The starting design was an antibody Fv modelled against a largely helical patch of an addiction module protein from Streptomycetaceae.

Target sequence: MSTDPVGRFLTALDPEHREAISAKPREEQEQLAAAWERELESDTELDSLDELSPAAAEAEAARRVLARGTGSDLSG

Starting design: VH: QVQLVQSGAEVKKPGASVKVSCKASGYTDTIILINWVRQAPGQGLEWMGWILINSGYTNYAQKVQGRVTMTADTSTSTAYMDLRSLRSDDTAVYYCARTEIGDGGIYMDVWGQGTTVTVSS VL: DIVMTQTPLSLSVTPGQPASISCKSSQSLDDRKARYHFYWYLQKPGQPPQLLIYKVSNPASGVPDRFSGSGSGTDFTLKISRVEAEDVGIYYCMQQLPDPQTFGQGTKVEIK

Computed backbone of the complex, before any changes:
Amino acid sequence: MSTDPVGRFLTALDPEHREAISAKPREEQEQLAAAWERELESDTELDSLDELSPAAAEAEAARRVLARGTGSDLSG
Amino acid sequence: QVQLVQSGAEVKKPGASVKVSCKASGYTDTIILINWVRQAPGQGLEWMGWILINSGYTNYAQKVQGRVTMTADTSTSTAYMDLRSLRSDDTAVYYCARTEIGDGGIYMDVWGQGTTVTVSS
Amino acid sequence: DIVMTQTPLSLSVTPGQPASISCKSSQSLDDRKARYHFYWYLQKPGQPPQLLIYKVSNPASGVPDRFSGSGSGTDFTLKISRVEAEDVGIYYCMQQLPDPQTFGQGTKVEIK
Repeated sequence: MSTDPVGRFLTALDPEHREAISAKPREEQEQLAAAWERELESDTELDSLDELSPAAAEAEAARRVLARGTGSDLSG
Repeated sequence: QVQLVQSGAEVKKPGASVKVSCKASGYTDTIILINWVRQAPGQGLEWMGWILINSGYTNYAQKVQGRVTMTADTSTSTAYMDLRSLRSDDTAVYYCARTEIGDGGIYMDVWGQGTTVTVSS
Repeated sequence: DIVMTQTPLSLSVTPGQPASISCKSSQSLDDRKARYHFYWYLQKPGQPPQLLIYKVSNPASGVPDRFSGSGSGTDFTLKISRVEAEDVGIYYCMQQLPDPQTFGQGTKVEIK
């Protein structure tokens, strides 16, 4: 459900990217969600953003993971 | 140097919409959070909401929720504020302002020049 | 919403004299991480607002040392040790957390 790492990651994506990623194999979704959790854990700018809005920090981390993990092939 | 440049003044009739742009340039960090703040003639400052330009995540003030849409174009680092169903009391100068994201804190440190929106019959 | 109440709303000062502006929040602004998201802005005539003091007491870049901020809980103060002609304008306090961000009504500072 939405409380698992993949569900939480998909919720942090904008609708267009959520649709694209949710169509990928579950294993690929899990790899992206794991990268997303690492990004949230290790970045000081995201920690500062998290003070303002945890949901915004999650959205920004998700964007970064997609930009990095897919080689910038994502369309908006 | 971070700079915010806004679109020009607008004159609208009640019931119309207005879209104000705010182009961010000179950034050295990866997180661009743009606030929209308005100031009616002779009045104080009123926060309307903010958008993360790159992710498109938005947070709207309750007073304007339902009438405002904030969007962004990541390719040009430009934020937009679209206010619909305009009323005469929406007449104001509309500012965009960057919230500084980094080790030092979270605050509005850079402001655009302002965009005057006049709503009159 | 947090209501930020400034006093006075208007202040007329002889150049070289001190000025003090109070801002009181409707609830405590103590941050869970021992931070206050409380700020002072100055809007000079005909200009956009500019950041003056961040996180209660930290002057922004280029702000003269005659400006100082202090406070905690619900009570915050901006002090100008010696008012100069370029200090005229409207001073706003602002809190950023809890959401939504809210400003005080402003304090207009003028020279006598």

Nothing was measured in a laboratory: all structures and outcomes were computed. Numbering is sequential along each chain; binder residues are marked VH or VL, and unmarked residues are the target's.

VH Trp50, VH Ile106, VL Gln96 and VL Leu97 surrounded target Leu52, while VH Ile31, VH Leu52 and VH Ile101 covered Leu49. VH Tyr57 lay across Ala55, Ala56 and Ala59. The VH Gly102 backbone hydrogen-bonded to Ser48, and VL Arg35 formed a salt bridge with Glu51. Each mutant was built on and compared with the best design so far, called the reference.

For VH Asn54Arg + VH Asp103Pro, predicted binding was essentially unchanged. The arginine kept the asparagine's contact with Arg63 despite their like charges, and the proline gave up a hydrogen bond to Thr44, suggesting that this bond was dispensable.

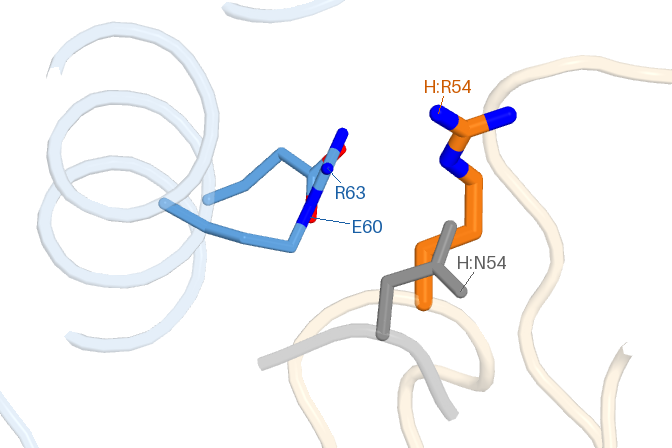
VH Asn54Arg near Glu60 and Arg63, with the old side chain gray, the new one orange and target residues blue. Throughout, dashed lines are the polar contacts of just the one model drawn; a bond that most other predictions lack is treated as absent in the text.

With VH Ile31Lys + VH Trp50Phe included, the binder was predicted to fall far short of the reference. The isoleucine had contacted Glu45, Leu49, Glu60 and Arg64, and the tryptophan Leu52, Ser53 and Ala56. The mutant could not be placed reliably, but a charge beside Leu49 or a smaller ring could have spoiled this packing.

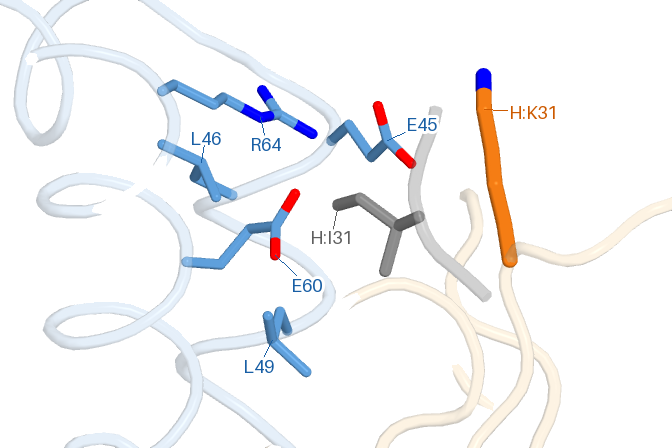
VH Ile31Lys among Glu45, Leu46, Leu49, Glu60 and Arg64.

Introduced into the reference, VH Asn54Arg + VH Ile101Val + VH Asp103Pro produced no net change in predicted binding. Valine, one carbon smaller than isoleucine, still rested against Ser48 and Leu49. The arginine again met Arg63, and the proline only grazed Ser48.

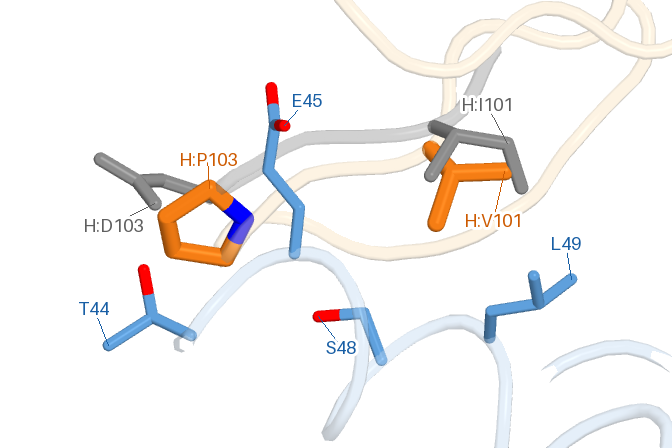
VH Ile101Val + VH Asp103Pro beside Thr44, Glu45, Ser48 and Leu49.

The computed effect of VH Asp29Ala + VH Leu33Tyr + VH Gly102Asp was a decrease in binding. The first two positions had lightly touched Glu45 and Leu52, respectively, and the glycine had bonded to Ser48. No dependable pose emerged, so crowding by tyrosine or repulsion between the new aspartate and Glu45 remained conjecture.

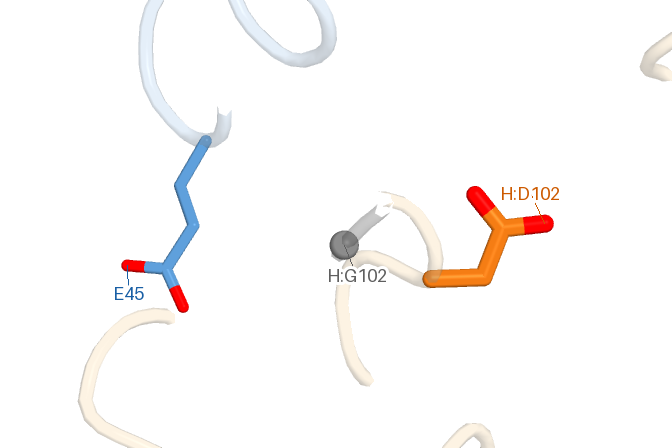
VH Gly102Asp near Glu45.

Carrying VH Asn54Arg + VH Ile101Val, the binder was expected to track the reference closely. The Arg63 contact persisted, and valine reached Glu45 as well as Ser48 and Leu49, apparently an adequate replacement for isoleucine.

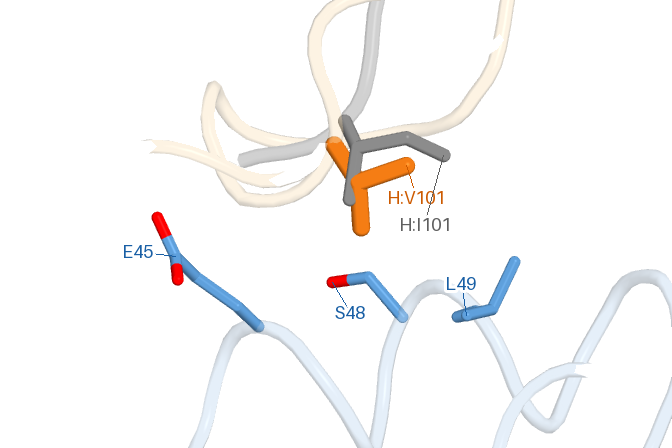
VH Ile101Val with Glu45, Ser48 and Leu49.

Placed in the reference, VH Ile31Lys + VH Asp103Trp caused a large loss of predicted binding. The original residues had covered the Leu49 region and bonded to Thr44; the mutant's pose was uncertain. Both mutants with this lysine fared badly, suggesting a need for nonpolar packing at VH 31, although it was never changed alone.

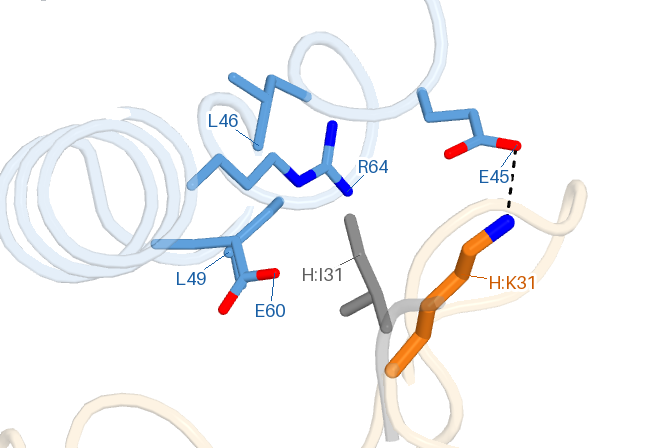
VH Ile31Lys shown with Glu45, Leu46, Leu49, Glu60 and Arg64.

For VH Asn54Gly + VH Ile101Thr + VL Arg35Ile, the predicted change in binding was negligible. Contact with Arg63 faded at the glycine, and the Glu51 salt bridge disappeared. Threonine made a backbone hydrogen bond to Ser48 and VH Ile106 gained contact with Glu51, perhaps offsetting those losses.

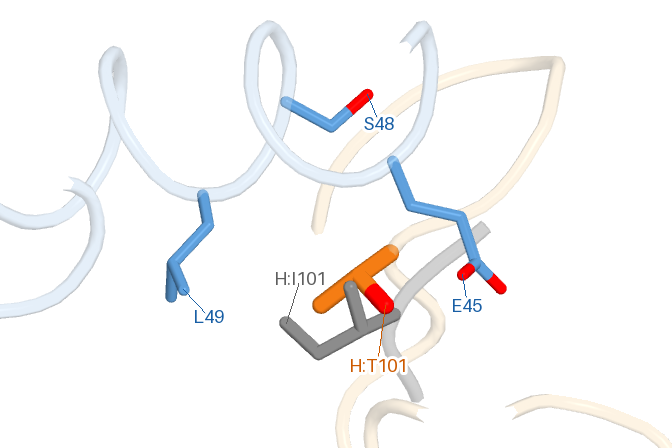
VH Ile101Thr beside Glu45, Ser48 and Leu49.

With VH Thr30Ser + VH Leu33Gly + VH Tyr57Arg present, the binder was predicted to underperform the reference severely. The first two residues had only brushed Glu45 and Leu52, whereas the tyrosine had covered the alanine patch. A flexible, charged arginine plausibly suited those methyl groups poorly, but there was no reliable pose to confirm it.

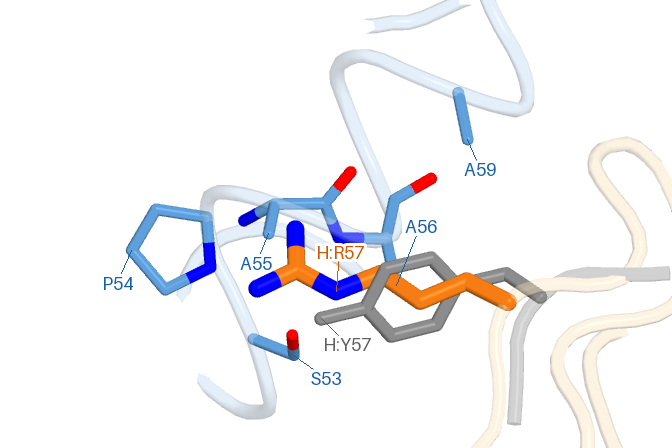
VH Tyr57Arg, laid onto the reference pose, near Ser53, Ala55, Ala56 and Ala59.

Introduced into the reference, VH Tyr57Phe + VH Asp103Ser left modelled binding about the same. Phenylalanine preserved the packing on Ala55, Ala56 and Ala59, implying that the ring mattered more than the hydroxyl. Serine lost the Thr44 bond without evident cost.

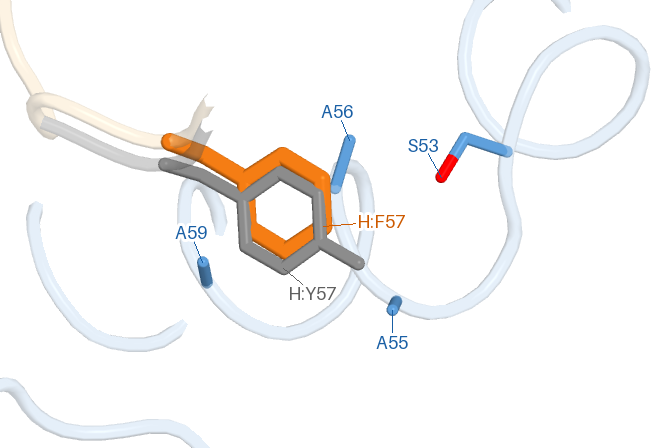
VH Tyr57Phe with Ser53, Ala55, Ala56 and Ala59.

The predicted effect of VH Asp103Pro + VL Gln96Met was an increase in binding, and this mutant became the reference. Methionine kept the glutamine's contact with Leu52 but offered it a nonpolar surface. Proline only skimmed Ser48, and VH Ile106 picked up Glu51. Because the proline had made little difference in earlier combinations, methionine was the likelier contributor, though it was not tested alone.

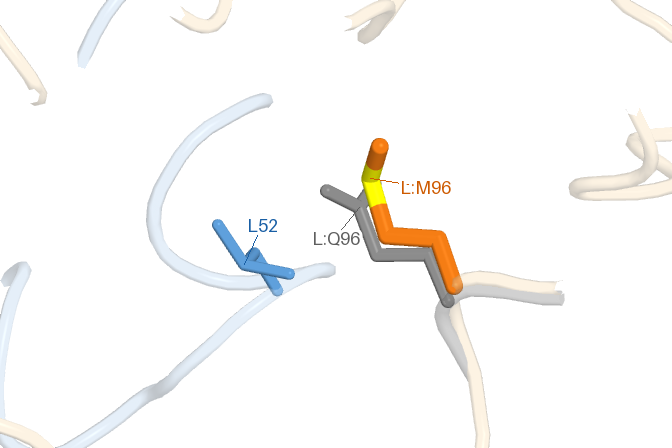
VL Gln96Met beside target Leu52.

With VH Leu33Trp + VH Asn54Asp included, the binder was expected to bind far more weakly than the new reference. Tryptophan pressed on Leu49 and Leu52, which the leucine had scarcely reached. However, VH Ile31 and VH Ile101 lost Leu49, and VH Trp50 lost Leu52, suggesting that the bulky ring displaced its neighbours. The aspartate lost contact with Arg63 despite its complementary charge.

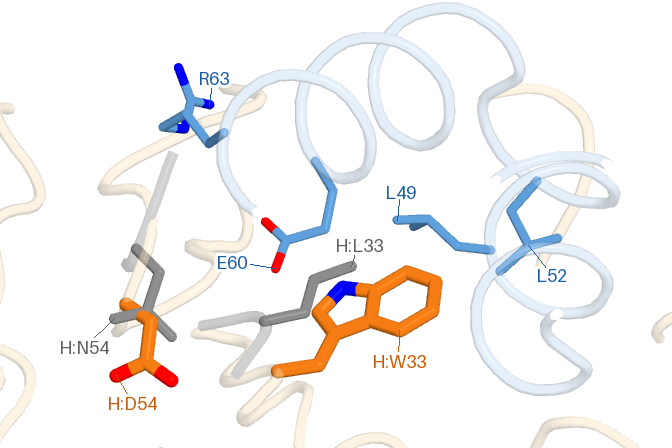
VH Leu33Trp + VH Asn54Asp with Leu49, Leu52, Glu60 and Arg63.

Added to the reference, VH Ile101His + VH Gly102Gln + VL Arg35His produced a large loss in computed binding. Both VH positions kept their contacts, but the Glu51 salt bridge became a hydrogen bond, and Glu51 lost its packing with VH Ile106 and its bond to VL His37. A looser hold on Glu51, or a polar histidine against Leu49, may have been responsible.

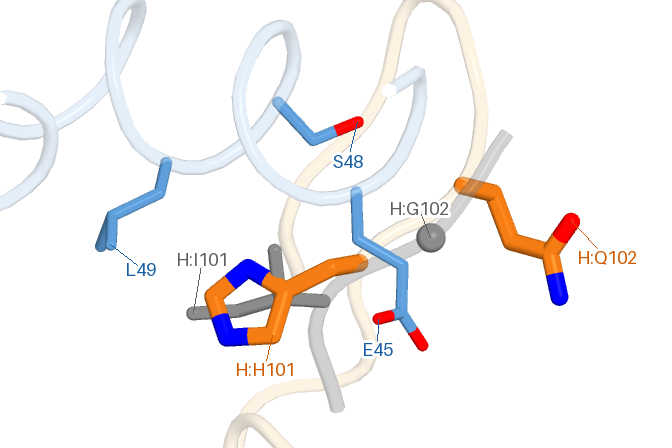
VH Ile101His + VH Gly102Gln near Glu45, Ser48 and Leu49.

For VH Pro103Tyr + VL Leu97Tyr, predicted binding decreased. VH Tyr103 gained contact with Thr44, and VH Ile101 with Glu45, but VL Tyr97 only brushed Glu51 and Leu52. The leucine it replaced had sat against Leu52, and losing that hydrophobic fit probably outweighed the additions.

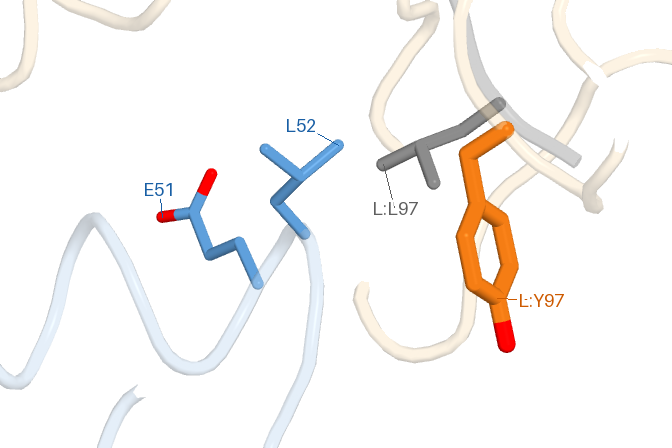
VL Leu97Tyr beside Glu51 and Leu52.

Carrying VH Leu33Trp + VH Tyr57Asn, the binder was predicted to trail the reference by a wide margin. Its pose was unresolved. The tryptophan may again have crowded the area around Leu49 and Leu52, while a short, polar asparagine was unlikely to replace the ring over the alanines.

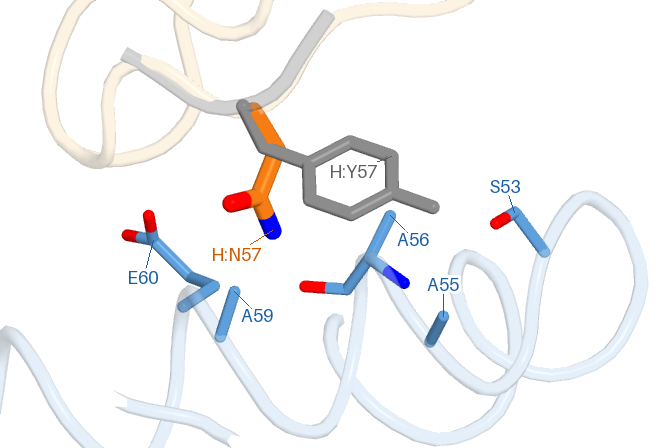
VH Tyr57Asn, laid onto the reference pose, near Ala55, Ala56, Ala59 and Glu60.

Introduced into the reference, VH Ser55His + VH Tyr57Val + VL Asp31His lowered predicted binding. VH His55 bonded to Glu60, where serine had contacted Arg63, and VL His31 replaced a like-charge approach to Glu51 with a hydrogen bond. Yet valine hardly reached the alanine patch, and packing was lost between VH Trp50 and Ala56, VH Asn54 and Arg63, and VL Arg35 and Glu51. The new bonds apparently could not compensate.

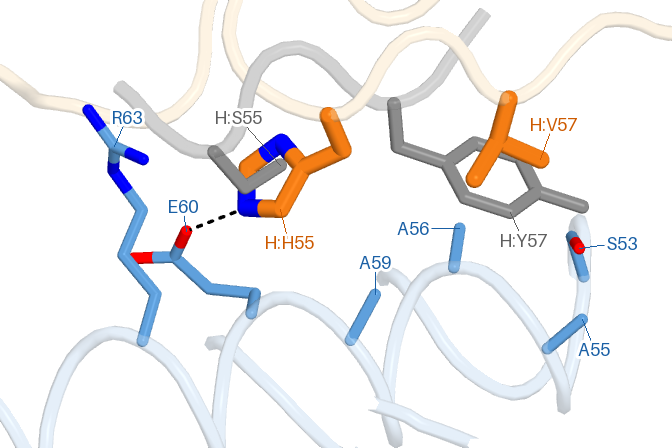
VH Ser55His + VH Tyr57Val with Ala55, Ala56, Ala59, Glu60 and Arg63.

The modelled effect of VH Pro103Arg + VH Tyr107Gly was a decrease in binding. Neither position engaged the target firmly before or after, but VH Gly102 lost its Ser48 bond, and VH Ile106 and VL His37 no longer packed against Glu51. Removing a rigid proline and adding a flexible glycine may have loosened CDR-H3.

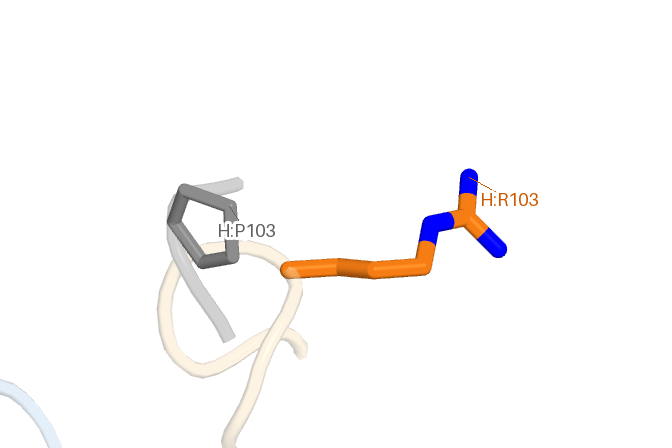
VH Pro103Arg, with the reference binder laid onto the new pose and no target residue close enough to draw.

With VH Leu52Val + VH Ile101Val + VH Gly102Ser included, the binder was predicted to outbind the reference, and so replaced it. VH Val52 gave up packing on Leu49 and Ala56 and merely grazed Glu60. VH Val101 still contacted Ser48 and Leu49, and VH Ser102 kept the backbone bond to Ser48. These contacts did not explain the gain, and no single substitution could be credited.

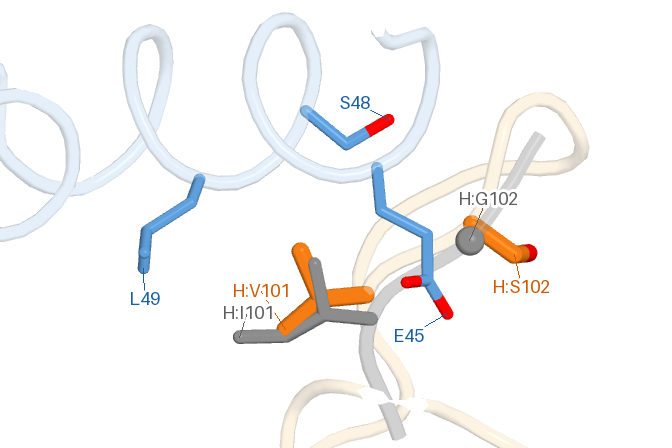
VH Ile101Val + VH Gly102Ser beside Glu45, Ser48 and Leu49.

The best design overall thus carried VH Leu52Val + VH Ile101Val + VH Gly102Ser + VH Asp103Pro + VL Gln96Met. Its predicted binding was far better than that of the starting design, and its interface was modelled with moderate confidence.

Final design: VH: QVQLVQSGAEVKKPGASVKVSCKASGYTDTIILINWVRQAPGQGLEWMGWIVINSGYTNYAQKVQGRVTMTADTSTSTAYMDLRSLRSDDTAVYYCARTEVSPGGIYMDVWGQGTTVTVSS VL: DIVMTQTPLSLSVTPGQPASISCKSSQSLDDRKARYHFYWYLQKPGQPPQLLIYKVSNPASGVPDRFSGSGSGTDFTLKISRVEAEDVGIYYCMQMLPDPQTFGQGTKVEIK

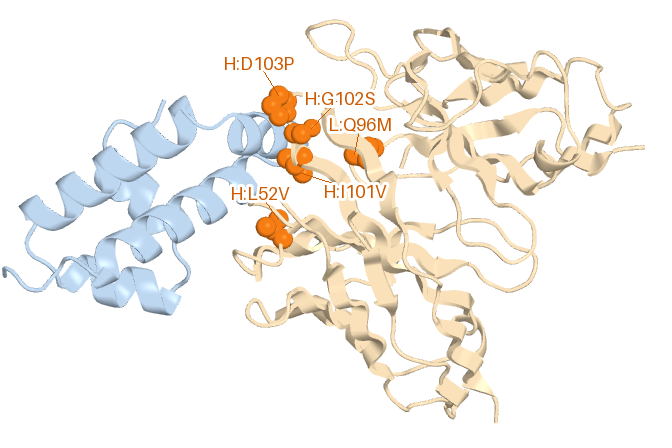
The final complex, with the target pale blue, the binder pale orange and side chains that differ from the start as orange spheres.

Overall, the predictions favored close, nonpolar coverage of Leu49, Leu52 and the alanine patch, although every positional preference was inferred from combined substitutions. Leu49 was best served by isoleucine at VH 31 and a compact, branched residue at VH 101. Leu52 suited tryptophan at VH 50, methionine at VL 96 and leucine at VL 97, and the alanines suited tyrosine or phenylalanine at VH 57. The favored designs kept a backbone bond to Ser48 from glycine or serine at VH 102, and engaged Glu51 through VH Ile106, VL His37 and VL Arg35, though the salt bridge appeared replaceable. VH 54 and VH 103 tolerated varied side chains. The predictions argued against lysine at VH 31, bulky rings at VH 33 or VL 97, loss of the ring at VH 57, and changes likely to loosen CDR-H3 or trade hydrophobic packing for hydrogen bonds.